# Substitutions in a minibinder against the acetolactate synthase small subunit

The target is the acetolactate synthase small subunit from Gammaproteobacteria.

Target sequence: MRRILSILLENESGALSRVIGLFSQRGYNIETITLAPTEDPTLSKMTIQTIGDEKNIEQIEKQLHKLIDVLRVVQIDQFSHIEREIMLVKVQINTSSKRDDIKHTTEVFRGQIVDMTSTTYILQLSGTTKKLNSFLKVIRKISDIIEISRSGIVGISRG

Starting minibinder: GKRVRLEIQEYGGLMLQASVYDEDDERLAALSVIFPPDRADEMRRDAREGARALKALVLRRLQ

Every structure and every effect on binding here is a computer model's estimate, not a measurement.

## The strands and a neighbouring loop

We begin with Q17N and A30N in the binder, a pair predicted to be neutral. The shorter N17 loses the hydrogen bond to target S149. N30 keeps its strand pairing with target E31 and I33, which runs through the backbone and needs no particular side chain.

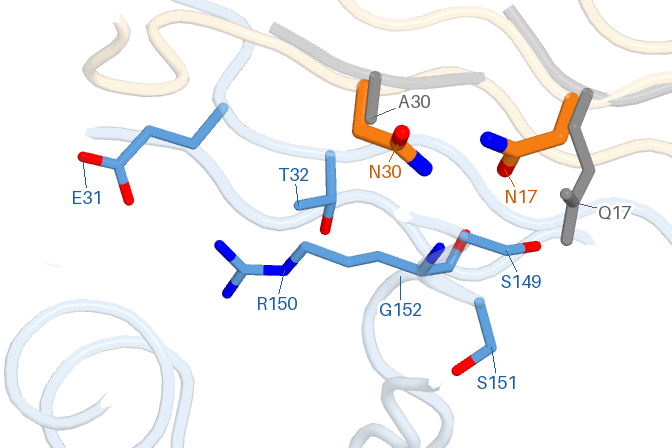
A30N and Q17N near target E31, T32, S149 and R150, with old side chains gray, new ones orange and target residues blue. Only one of the repeated predictions is pictured each time, with dashes for its possible hydrogen bonds; the text follows the consensus of the predictions, so the two can differ.

Next, R39L leaves predicted binding about the same. Leucine gives up this loop position's hydrogen bond to the backbone of target N11 but still rests against that residue. Binder D46 also gains a bond to target S17, which may compensate.

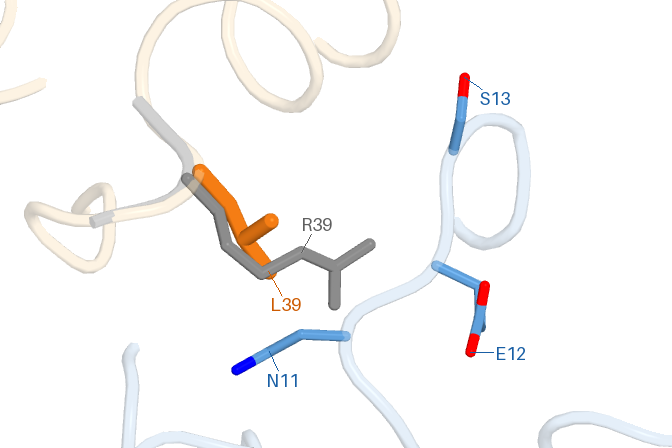
R39L beside target N11, E12 and S13.

With S32T, the binder is predicted to bind better. Threonine preserves the pairing with target I33 and L35 and adds a hydrogen bond to the backbone of target S151. Its branched side chain suits a strand and may hold the hydroxyl in place. We carry T32 forward.

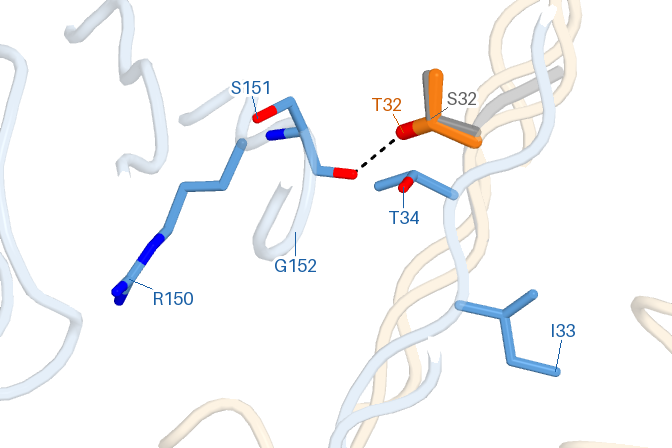
S32T with target I33, T34 and S151.

## The helix and the strands beside it

A47Q with R61Y is predicted to be strongly deleterious. The model cannot place this mutant reliably, so its contacts offer no explanation. Beforehand, A47 only grazes target L16, while R61 hydrogen-bonds to target N29.

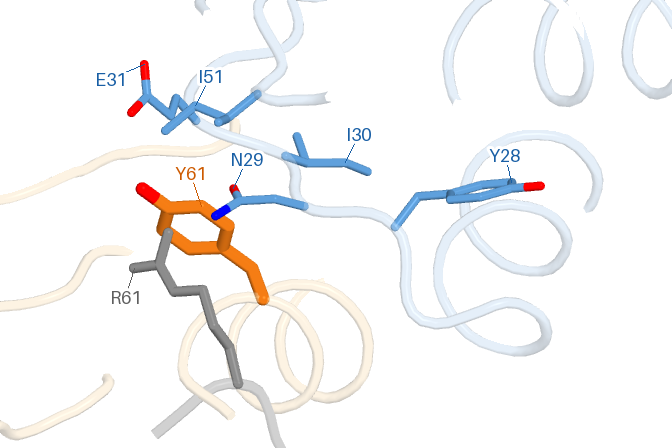
R61Y, laid onto the earlier design's pose, near target N29, I30 and E31.

The mutant carrying D46H and L54M is predicted to bind worse. Histidine keeps the contact with target G14 and also reaches target S13 and S17. Methionine, however, loses leucine's packing against target I30, and binder L31 slips off target L16. The lost hydrophobic contact may outweigh the gains.

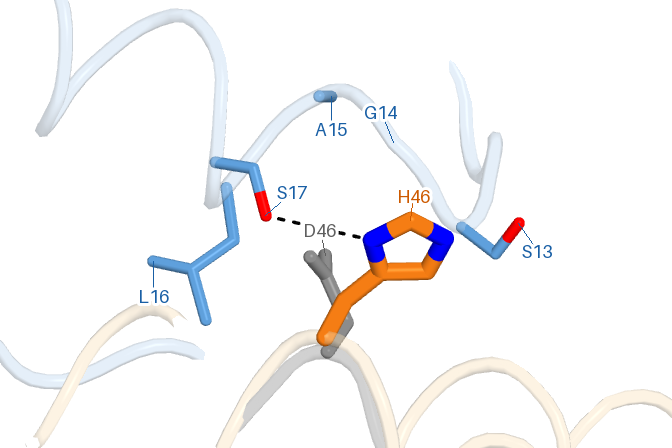
D46H beside target S13, G14 and S17.

Predicted binding also falls with Q17I and L54F. Phenylalanine extends the packing from target I30 to I33, but isoleucine cannot make glutamine's hydrogen bonds to target S149 and the R150 backbone. Binder L57 also leaves target N29. We cannot tell which substitution is responsible.

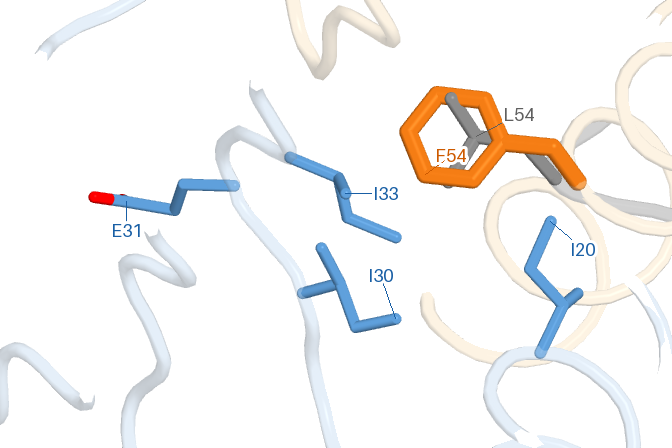
L54F near target I20, I30 and I33.

V33W and L57P together are predicted to bind far worse. Tryptophan keeps valine's contact with target L35 and adds L16, while proline loses leucine's contacts with target F23 and N29. Proline also lacks the backbone hydrogen a helix needs, making it a plausible culprit.

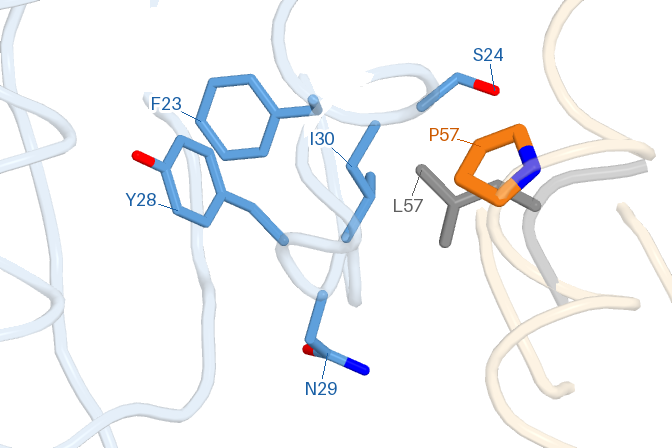
L57P facing target F23, S24, N29 and I30.

## The strand edge and the loop before it

On its own, A30R is predicted to be deleterious. The strand pairing survives, and arginine bonds to the backbone of target R150. But binder R27 loses both its salt bridge with target E85 and its packing against target R150. Another long, positive side chain may crowd this corner.

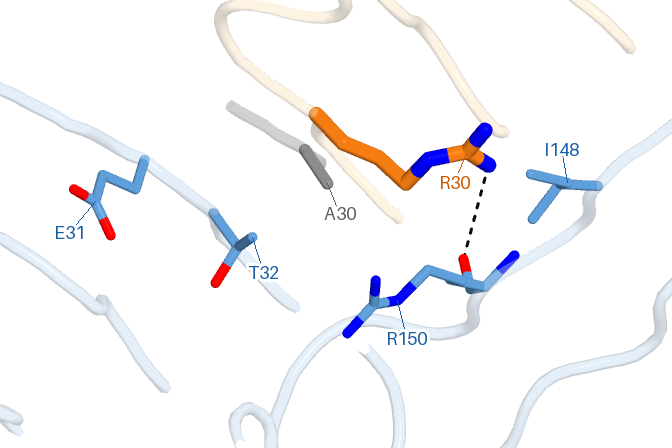
A30R near target E31, T32 and R150.

Q9R makes no real difference to predicted binding. Arginine replaces a hydrogen bond to target E147 with a salt bridge and reaches the backbone of target I148. Such bonds may gain little because they compete with water.

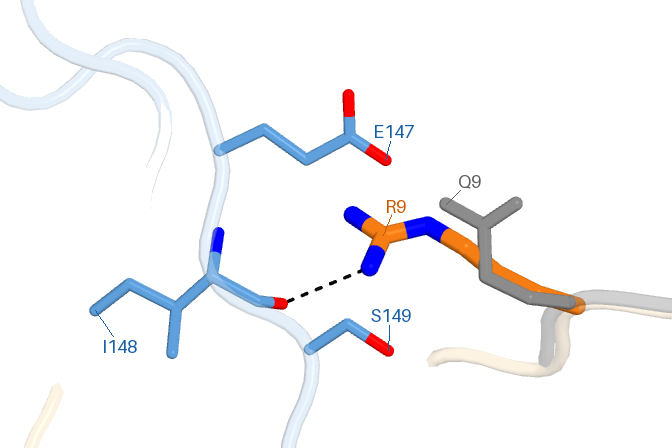
Q9R beside target E147, I148 and S149.

A30S is likewise predicted to be neutral. Serine maintains the backbone bonds to target E31 and I33, and its hydroxyl finds no new partner. The best design so far still differs from the start only by S32T.

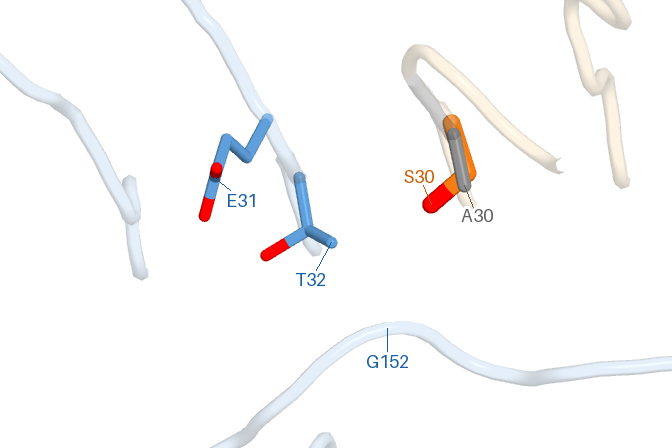
A30S near target E31, T32 and G152.

For R27Q with R60Y, the prediction is worse binding. Uncharged glutamine avoids the positive charge of target R150, but forfeits the salt bridge with target E85 and most of its contact with R150. On the helix, tyrosine loses arginine's hydrogen bonds to target S24. Either loss could account for the result.

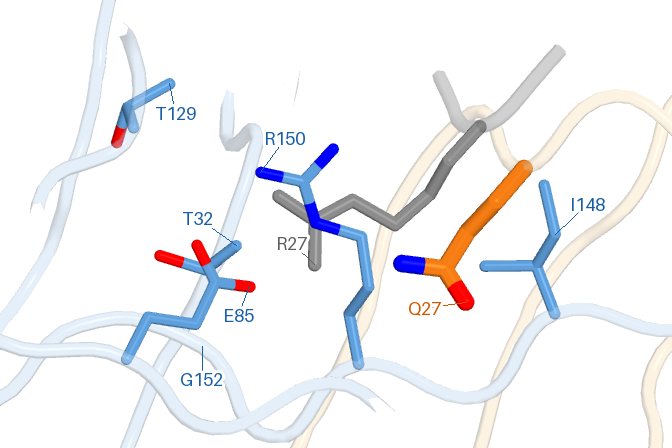
R27Q near target E85 and R150.

## The hydrophobic face and its rim

Combining A30V and L57I is predicted to be beneficial. Valine keeps the strand pairing and adds packing against target T32 and S151. Isoleucine covers the same patch as leucine, target F23, S24, N29 and I30, while binder L31 gains target I20. A snugger fit is a reasonable explanation, though neither substitution is tested alone. Both join the best design so far.

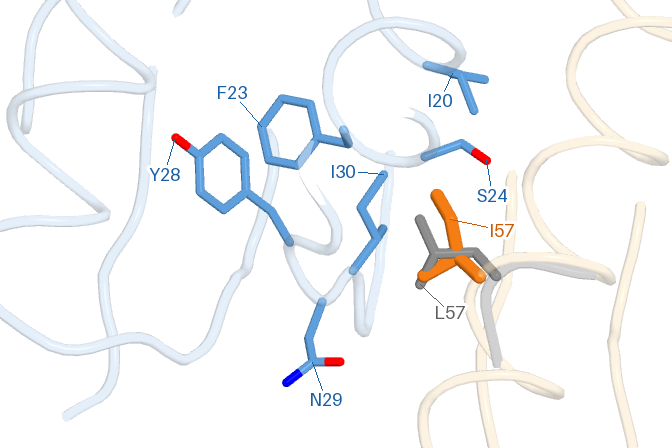
L57I against target F23, S24, N29 and I30.

G13N is predicted to bind about as well as that design. Neither glycine nor asparagine has any lasting contact with the target from this loop. Binder R39 loses a salt bridge with target E12, apparently at little cost.

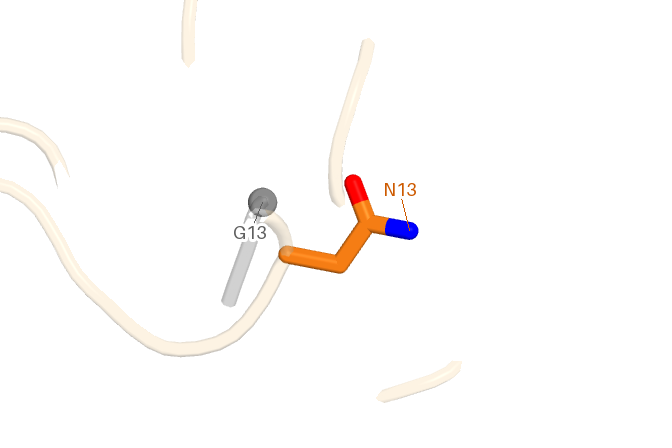
G13N, with no target residue close enough to be drawn.

L31R with I57V is predicted to bind much worse, and no trustworthy arrangement of the complex emerges. L31 normally lies against target L16, I20 and I33, where a buried charge would be expected to be costly. Valine also offers less surface than isoleucine to the patch around target F23.

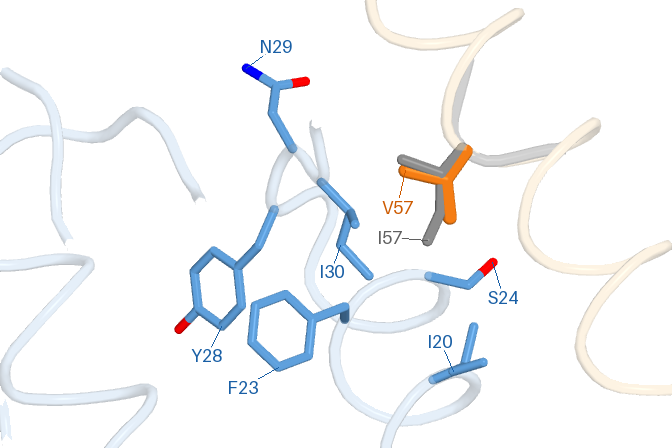
I57V, laid onto the earlier design's pose, near target F23, S24, N29 and I30.

L31F and R61M are also predicted to be strongly deleterious. Phenylalanine touches the same target residues as leucine, though its ring may fit less comfortably. Methionine stays against target N29 but loses the hydrogen bond to the target I30 backbone, and binder I57 leaves N29. These modest changes do not fully explain so large a drop.

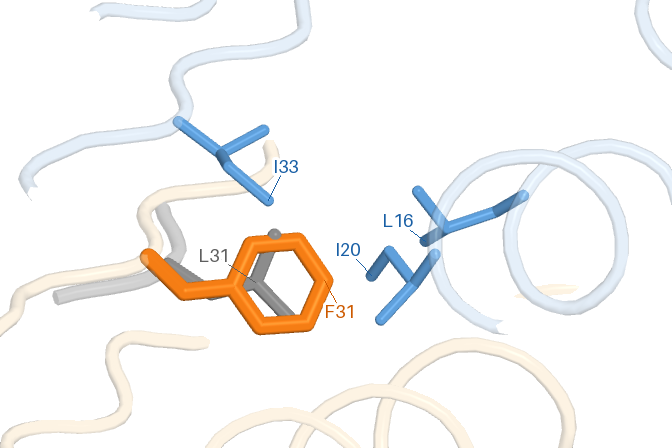
L31F among target L16, I20 and I33.

Predicted binding drops sharply for I34P with G50A. Proline cannot donate a backbone hydrogen bond, and the pairing with target L35 disappears, along with packing on target A36 and P37. Alanine adds contact with target L16 and I20, while binder L31 loses I20. The broken strand pairing is the likelier cause.

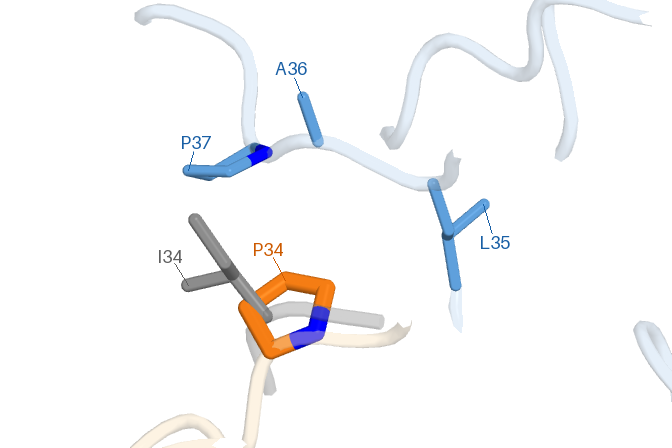
I34P beside target L35, A36 and P37.

## The helix around target S17

The mutant with Q9E and A53I is predicted to bind better. Q9 hardly reaches target E147 by this stage, and E9 makes no persistent contact. Where alanine touches only target I20, isoleucine spreads over target S17, I20 and G21. That broader packing probably explains the gain, although it is not isolated. We keep both substitutions.

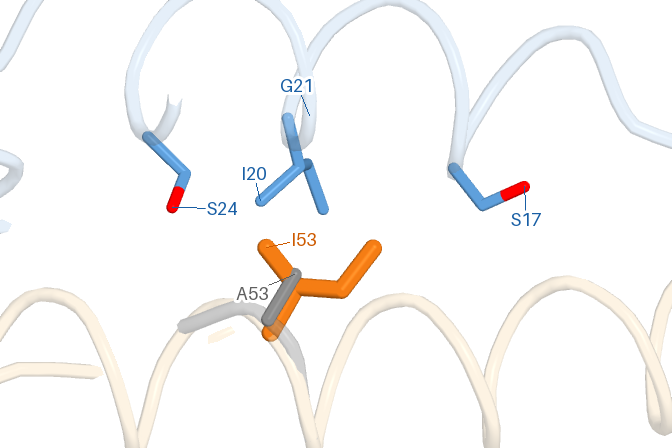
A53I against target S17, I20 and G21.

Q17D with D46T is predicted to be very deleterious. D17 loses the hydrogen bonds to target S149 and R150. In the best design so far, D46 bonds to the target backbone from G14 through S17, where a loop turns into a helix, and a carboxylate is well suited to cap such a helix start. Threonine bonds to target S13 and S17 but does not reproduce the cap. Since Q17N is tolerated earlier, the lost cap may matter more, although the new charge at position 17 could contribute.

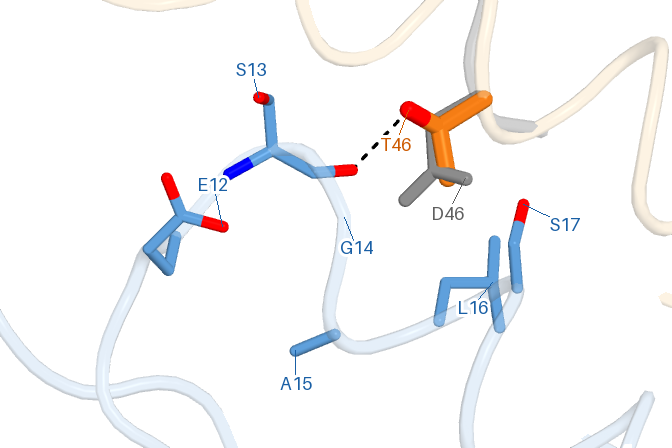
D46T beside target S13, G14, A15, L16 and S17.

## The whole interface

The best design overall carries Q9E, A30V, S32T, A53I and L57I. It is predicted to bind far better than the start, with a confidently modelled interface.

Final minibinder: GKRVRLEIEEYGGLMLQASVYDEDDERLAVLTVIFPPDRADEMRRDAREGARILKAIVLRRLQ

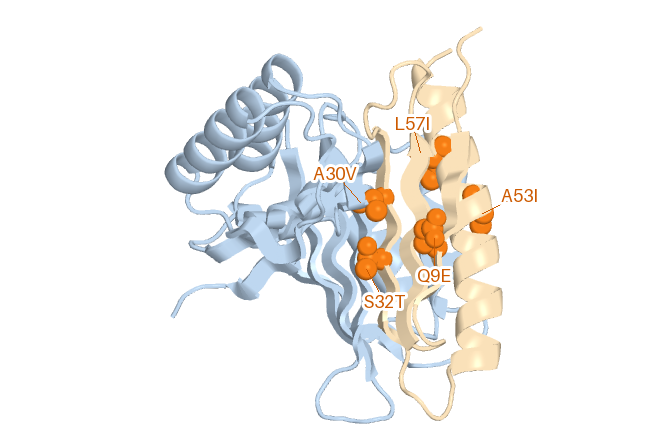
The final complex, with the target pale blue, the binder pale orange and side chains that differ from the start as orange spheres.

So what does this target want? The predictions favor an unbroken strand at binder positions 30 to 34, paired with target E31, I33 and L35. Threonine at 32, bonding to the backbone of target S151, is the only gain traced to a single substitution. Position 30 accepts small or medium uncharged residues, with valine adding packing, whereas arginine is disfavored.

Beside that strand, the predictions favor aliphatic side chains. Binder L31 and L54 meet target L16, I30 and I33, while I53 and I57 cover the surface from target S17 to I30.

At the rim, they favor keeping binder D46 at the start of the target helix, R27 by target E85, and R60 and R61 by target S24 and N29, although each is changed only alongside another substitution. Binder positions 9, 13 and 39 appear more forgiving.

The features to avoid, again judging from paired substitutions, are proline in the pairing strand or the helix, and a charge or an aromatic ring in place of binder L31.